# Nanobody substitutions against a DUF3768 protein

The target is a DUF3768 domain-containing protein from Alphaproteobacteria.

Target sequence: MDEDSVTKIRQLNDHARCNFADCQIVLTRAVQKLENLDCLFTQIQQFDVFTQANDPYGEHDFGSLRFAGETIFWKIDYYDLDRRNHSPDPSDPNVTARVLTIMLGEEY

Starting nanobody, numbered sequentially along the chain: DVQLQESGGGLVQAGGSLRLSCAASGSFSEAVLTGWWRQAPGKEREFVARIILLTSTSLADSVKGRFTISIDSAENTLALQMNRLKPEDTAVYYCFANRFGSYWGQGTQVTVSS

Computed backbone of the complex, before any changes:
Amino acid sequence: MDEDSVTKIRQLNDHARCNFADCQIVLTRAVQKLENLDCLFTQIQQFDVFTQANDPYGEHDFGSLRFAGETIFWKIDYYDLDRRNHSPDPSDPNVTARVLTIMLGEEY
Amino acid sequence: DVQLQESGGGLVQAGGSLRLSCAASGSFSEAVLTGWWRQAPGKEREFVARIILLTSTSLADSVKGRFTISIDSAENTLALQMNRLKPEDTAVYYCFANRFGSYWGQGTQVTVSS
């Protein structure tokens, strides 16, 4: 994947995470039971701890954080528009359905 | 798919109040996130208020203490009560929902005269 495509994917992922827009948001049942979900969503929006170890391709598609005594993962997956297969081109929002999943670390 | 339609906008004097409503073709109880954004002329769209899972609310700092967001589940409407309006609140206000995807309303104009 060339650098222009990675940059576009990162921008689309940051937009989805920071705005909760242009994506479907999925909360696992365990996350739905947590209190103060607005605070959790704010922490996900503000997440900026991307390193070579946890984000080796620079896509900003995964992160881990601590919230309310739990380890929380968030992850963006790229599907085709029917959500049956992987997106044919994650850098093209016209052919990609993004899904942001928020889960406990133990659910991963 | 969800269709969203705002109402309640208009012209009001500074210090006045307005209540915006948003009707949806699908249930707000199935939405992960619902809320209001606004866009002033020449500016980018900005966050105003949101509700997560019908219970967890947040407001932008600029409107805290003046605006209240709520959902009437029986009427399936999202509301924004705007009090002590200022000229800086002049904008097109958009209803937003994330329910199996993200959806925006067409917008309703709010104009606050000095």

Every structure and binding call here comes from prediction, and none is measured.

## L33V, S56D, N98D, F100W

Should I prioritize L33V, S56D, N98D and F100W together?

Prediction: No, binding falls sharply, and no reliable complex emerges. In the parent sequence, binder L33 in CDR1 rests on target F20 and F41, while N98 in CDR3 hydrogen-bonds to the target backbone at F20, C23 and I25. Aspartate cannot donate such bonds as asparagine can, and at CDR2 position 56 it may also repel target D38.

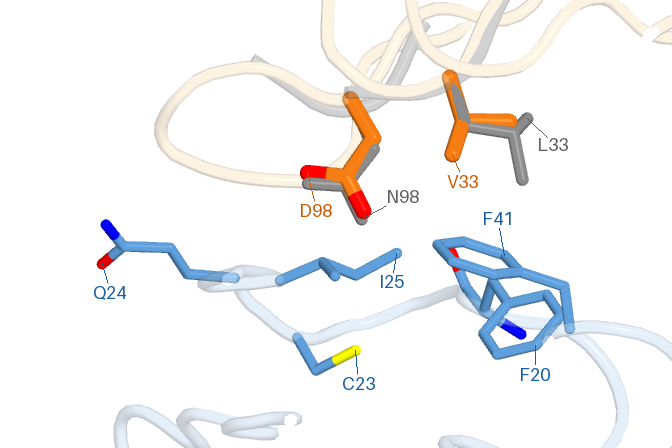
N98D and L33V are overlaid on the parent pose near target F20, I25 and F41, with old side chains gray, new ones orange and target residues blue. Throughout, dashed lines are the polar contacts of just the one model drawn; the discussion ignores those that don't recur across predictions.

## R50H, N98D, G101F

True or false: R50H, N98D and G101F strengthen binding.

Prediction: False; binding gets much weaker, with no dependable pose. R50 in CDR2 forms a salt bridge with target D38 and hydrogen-bonds to target T42 and Q45. Shorter, mostly neutral histidine probably cannot do the same, though either CDR3 substitution could share the blame.

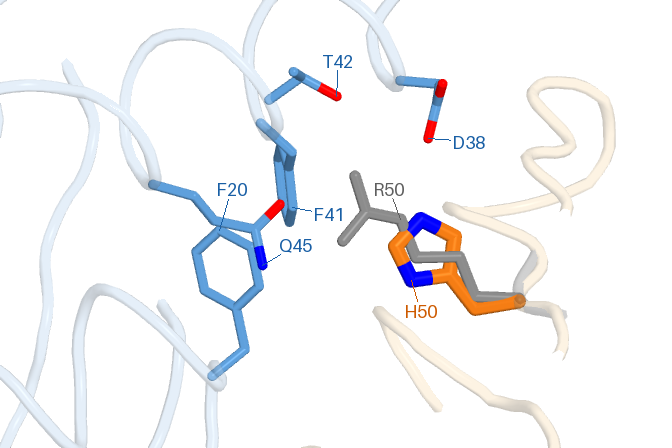
R50H is overlaid on the parent pose beside target D38, T42 and Q45.

## T34V, L54D, F100D

What is the expected outcome of T34V, L54D and F100D?

Prediction: Binding likely improves, making this candidate the parent sequence. F100 only grazes target Q24 and R83, whereas D100 makes a backbone hydrogen bond with R83, whose positive charge may suit aspartate. Binder positions 34 and 54 make no lasting contact before or after, and S56 stops packing against target L37. No single substitution can take the credit.

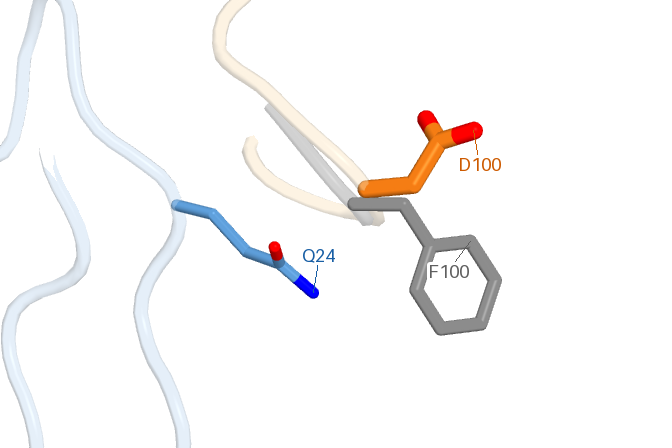
F100D is shown near target Q24.

## L33G, L53I, D100L, G101S

Should I put L33G, L53I, D100L and G101S high on my list?

Prediction: No, binding drops steeply, and the pose becomes uncertain. Glycine removes the side chain covering target F20 and F41, a plausible cost. L53I also reshapes the CDR2 residue lying against target L27, Q32 and L37.

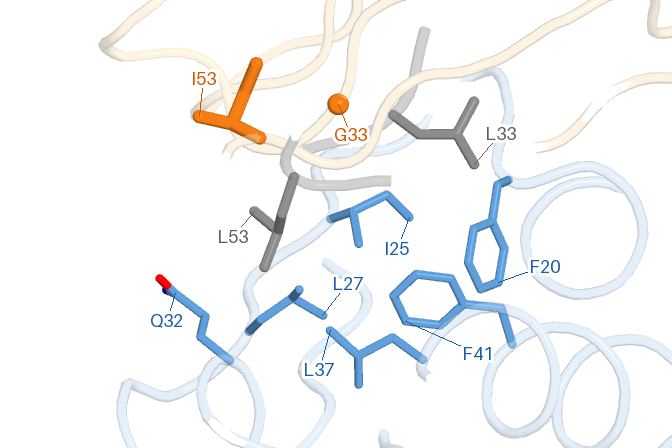
L53I and L33G are shown with target F20, L27, Q32, L37 and F41.

## R99S

True or false: R99S strengthens binding.

Prediction: True, binding improves, and S99 joins the parent sequence. Arginine and serine both merely brush target Q24 and I25 from CDR3, so the contacts do not explain the gain.

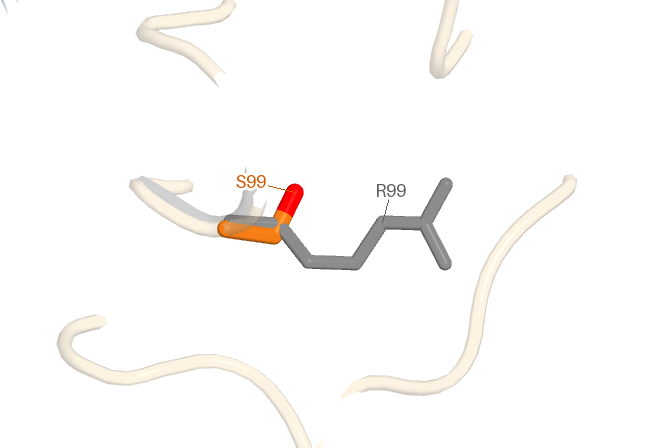
R99S is shown with no target residue close enough to draw.

## I52V

How is I52V expected to compare with the parent sequence?

Prediction: Binding is likely impaired. I52 in CDR2 sits against target L37, D38 and F41. Valine, one carbon smaller, keeps L37 and F41 but loses D38, suggesting a looser fit in this version of the loop.

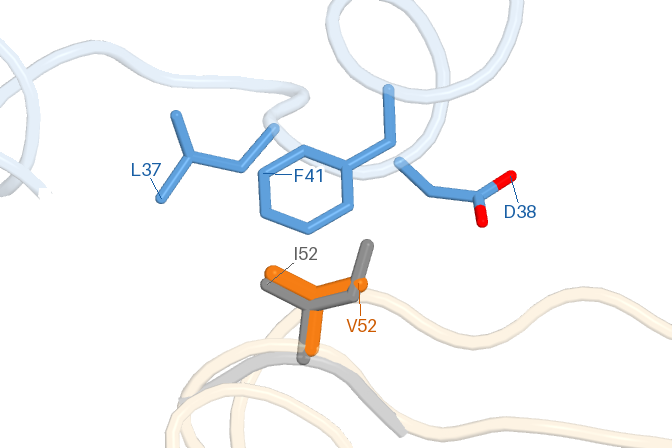
I52V is shown beside target L37, D38 and F41.

## A31M, I52V, L53I

Should I prioritize A31M, I52V and L53I together?

Prediction: No, binding falls sharply, leaving no trustworthy pose. A31 in CDR1 has no regular target contact, but the other substitutions alter adjacent CDR2 side chains that share target L37. That may unsettle their hydrophobic packing.

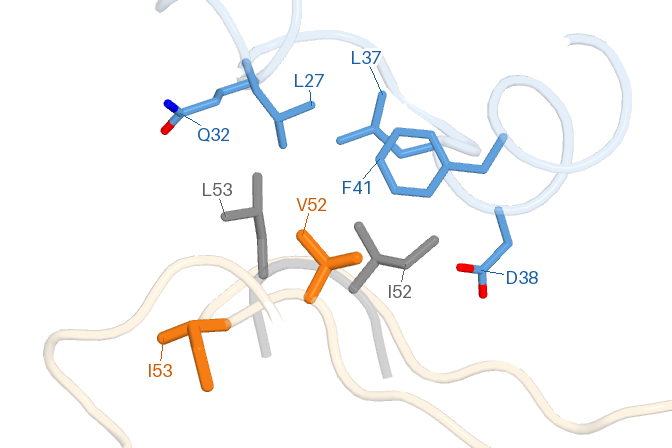
I52V and L53I are shown with target L27, Q32, L37, D38 and F41.

## T55G

True or false: T55G strengthens binding.

Prediction: False; binding gets much weaker. Neither residue stays in contact with the target, but flexible glycine may rearrange CDR2. Binder D54 gains packing and a hydrogen bond to the backbone at target L37, and F96 reaches target F20. However, binder S58 loses its hydrogen bond and packing with target D38, and S102 its packing on target A21.

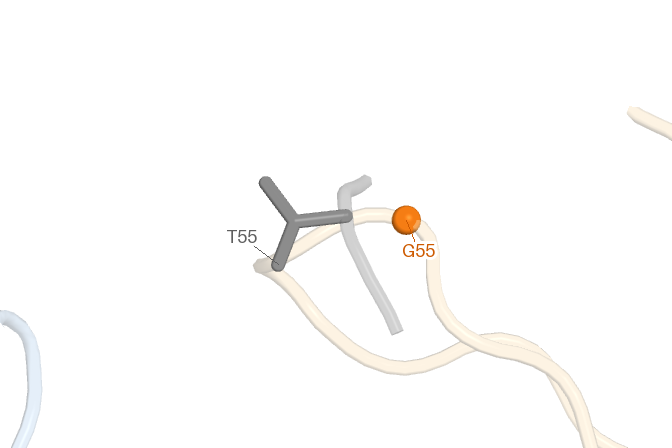
T55G is shown with no target residue within drawing range.

## S56G, D100R, S102A

What outcome is expected from S56G, D100R and S102A?

Prediction: Binding is likely impaired. Removing the serine hydroxyls costs hydrogen bonds to the target backbone, from binder 56 to D38 and from 102 to D22. R100 keeps the backbone bond with target R83 but brings like charges close. Binder V32 also leaves target F41, and new packing by N98 and W104 apparently cannot compensate.

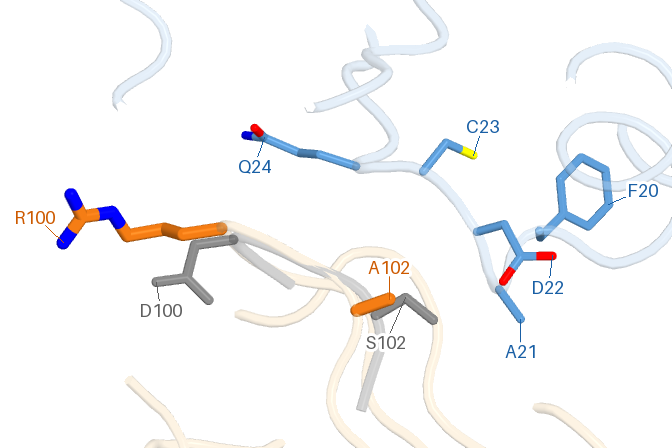
S102A and D100R are shown near target A21, D22 and Q24.

## A31M, I52V, L53I, T55G

Should I prioritize A31M, I52V, L53I and T55G together?

Prediction: Yes, binding rises, and all four enter the parent sequence. Binder D54 now packs against target L37 and hydrogen-bonds to the target backbone at N36 and L37. V52 retains target L37, D38 and F41, I53 touches the target only lightly, and M31 and G55 make no sustained contact. Binder S58 loses its packing on target D38 but keeps the hydrogen bond.

T55G and the other three fare badly when tried separately. Perhaps glycine lets D54 approach the target, while the reshaped side chains at 52 and 53 accommodate that shift.

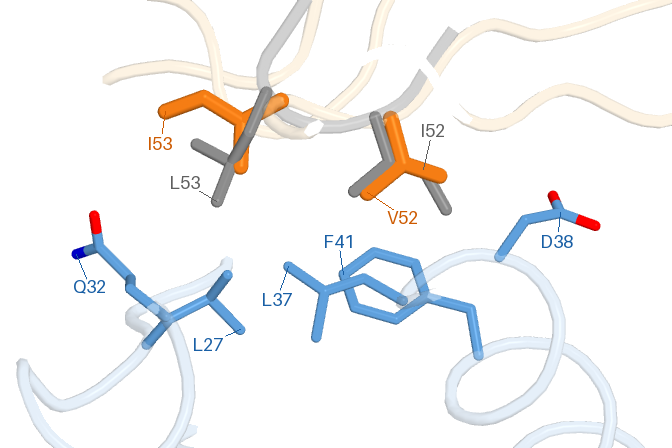
I52V and L53I are shown alongside target L27, Q32, L37, D38 and F41.

## V52L, D54N, S56T, D100F

True or false: V52L, D54N, S56T and D100F strengthen binding.

Prediction: False; binding gets far weaker. L52 and F100 preserve their predecessors' contacts. N54 and T56 pack against the target but lose the hydrogen bonds to its backbone at N36, L37 and D38, and binder S102 loses its backbone pairing with target C23. Packing seems a poor replacement for these bonds.

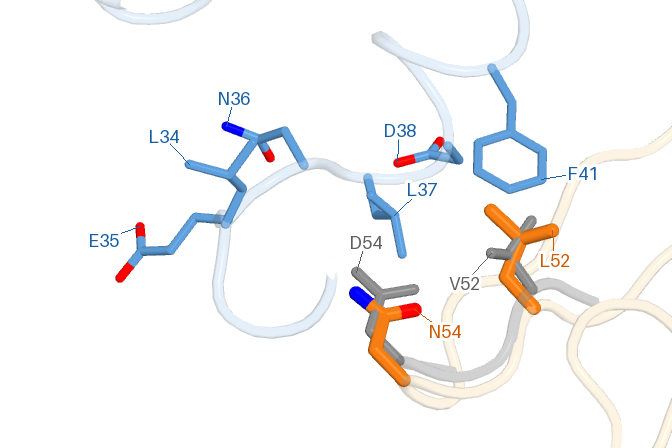
V52L and D54N are shown beside target N36, L37, D38 and F41.

## I53D, F96L, N98E, D100L

How are I53D, F96L, N98E and D100L expected to fare?

Prediction: Binding is likely much impaired, with no convincing pose. Glutamate lacks the amide that N98 offers the target backbone, and D53 brings charge near hydrophobic target L27 and L37. F96L also removes the CDR3 ring resting on target A21.

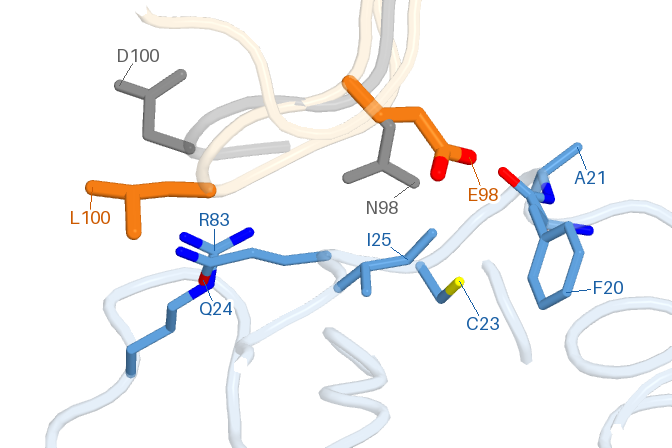
N98E and D100L are overlaid on the parent pose near target C23, I25 and R83.

## M31Y, L33I, V52T, D100N

Should I favor M31Y, L33I, V52T and D100N?

Prediction: No, binding drops sharply. The substituted positions keep their contacts, I33 adds target I25, and Y31 stays clear. Although binder S56 gains a hydrogen bond to target D38, R50 loses its salt bridge and S58 its hydrogen bond to that residue. Polar T52 may disturb this network, but its effect is not isolated.

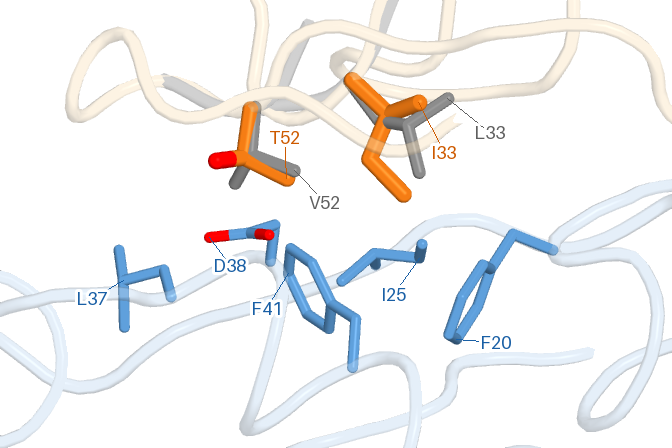
V52T and L33I are shown with target F20, I25, L37, D38 and F41.

## I53V, S56Y, S58N, S102T

True or false: I53V, S56Y, S58N and S102T strengthen binding.

Prediction: False; binding weakens greatly, and no pose is reliable. Binder S56 and S58 hydrogen-bond to target D38, and S102 to the target backbone at D22 and C23. Larger side chains may crowd these close approaches.

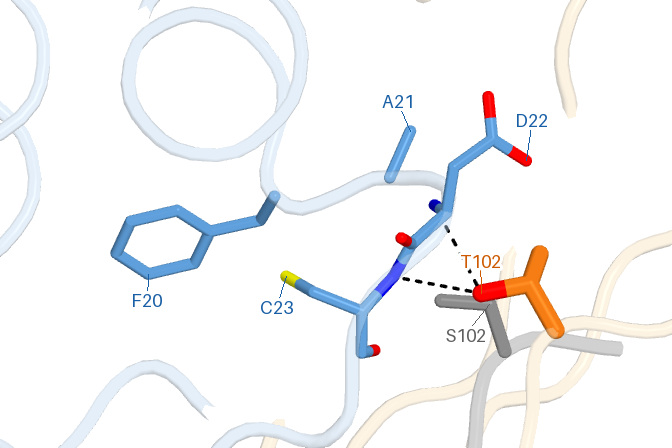
S102T is shown beside target A21, D22 and C23.

## S58K, F96M, N98W

What is the expected outcome of S58K, F96M and N98W?

Prediction: Binding is likely much impaired, and the complex is poorly defined. Bulky tryptophan probably cannot fit where N98 meets the target backbone. Lysine at 58 could in principle pair with target D38, but nothing here shows that it does.

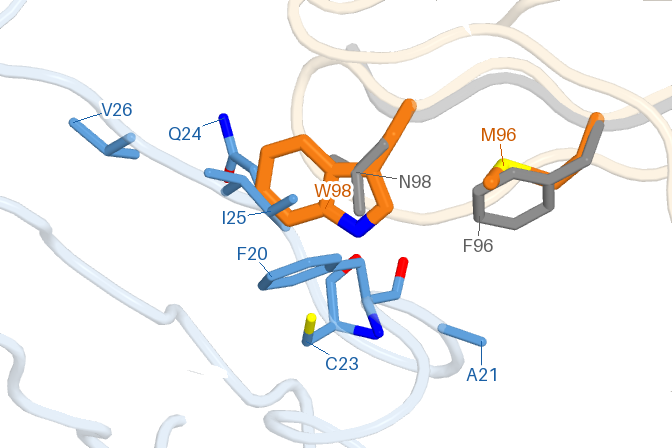
N98W and F96M are overlaid on the parent pose near target F20, A21 and I25.

## D54H

Should I prioritize D54H?

Prediction: No, binding falls steeply. Histidine gives up D54's hold on target N36 and L37 and only skims target Q32. Binder S56 and S102 also lose bonds to the target backbone at D38 and C23, respectively. A compact carboxylate seems to suit this target loop better than a ring.

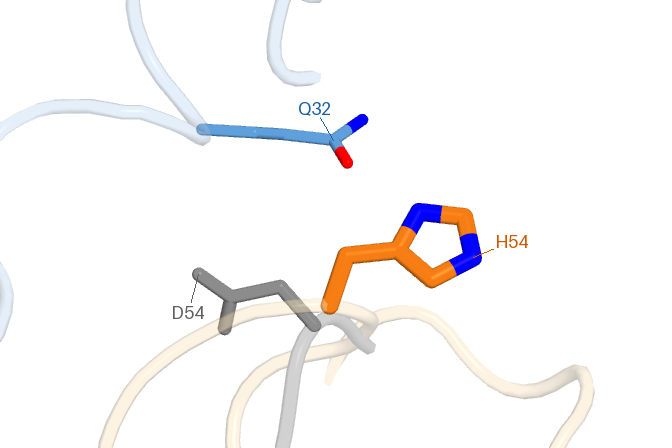
D54H is shown near target Q32, with the parent laid onto the new pose.

## R50L, V52S, N98L, S102Y

True or false: R50L, V52S, N98L and S102Y strengthen binding.

Prediction: False; binding gets much weaker, with no credible pose. The leucines can reproduce neither R50's salt bridge with target D38 nor N98's side-chain hydrogen bonds. S52 offers less hydrophobic surface to target L37 and F41, and Y102 may crowd target A21.

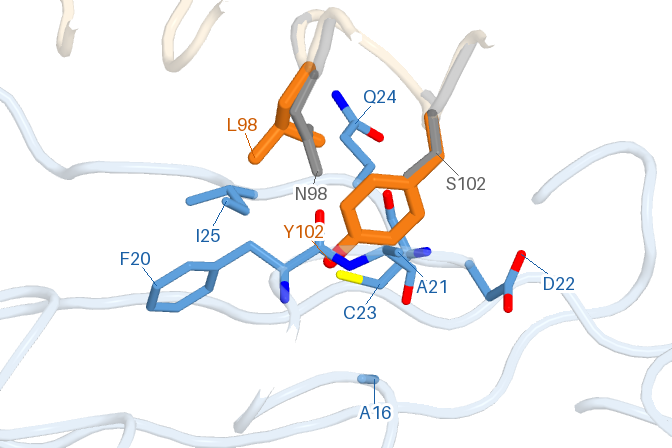
S102Y and N98L are overlaid on the parent pose near target A21, C23 and I25.

## What the target wants

The best design carries A31M, T34V, I52V, L53I, L54D, T55G, R99S and F100D. It is predicted to bind far better than the starting nanobody, with a confidently modelled interface.

Best sequence: DVQLQESGGGLVQAGGSLRLSCAASGSFSEMVLVGWWRQAPGKEREFVARIVIDGSTSLADSVKGRFTISIDSAENTLALQMNRLKPEDTAVYYCFANSDGSYWGQGTQVTVSS

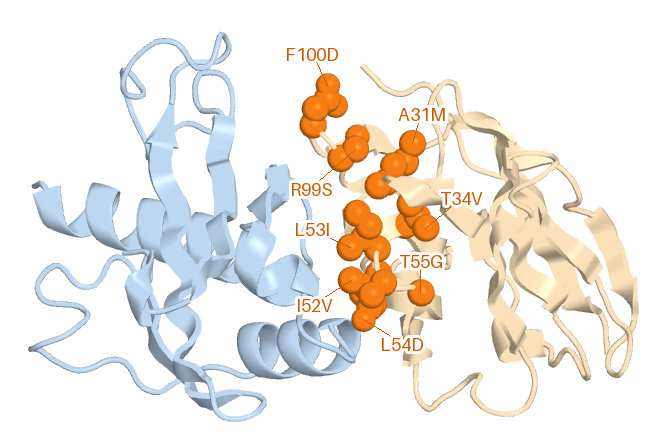
The whole complex shows the target in pale blue, the binder in pale orange and the substituted side chains as orange spheres.

The predictions favor hydrophobic side chains at binder 32, 33 and 52, covering target F20, I25, L27, L37 and F41. Around target D38, they favor binder R50 for its charge and reach, with small hydroxyls at 56 and 58. Aspartate at binder 54 suits the target backbone at N36 and L37, while G55 helps only alongside the M31, V52 and I53 group.

In CDR3, they favor N98's amide and S102's small hydroxyl against the target loop from F20 to I25, F96 on target A21, serine over arginine at 99 and, less certainly, aspartate at 100 near target R83.

They discourage histidine at binder 54, bulk in place of the contacting serines, and replacing R50 or N98, although the last two warnings rest on candidates with several substitutions.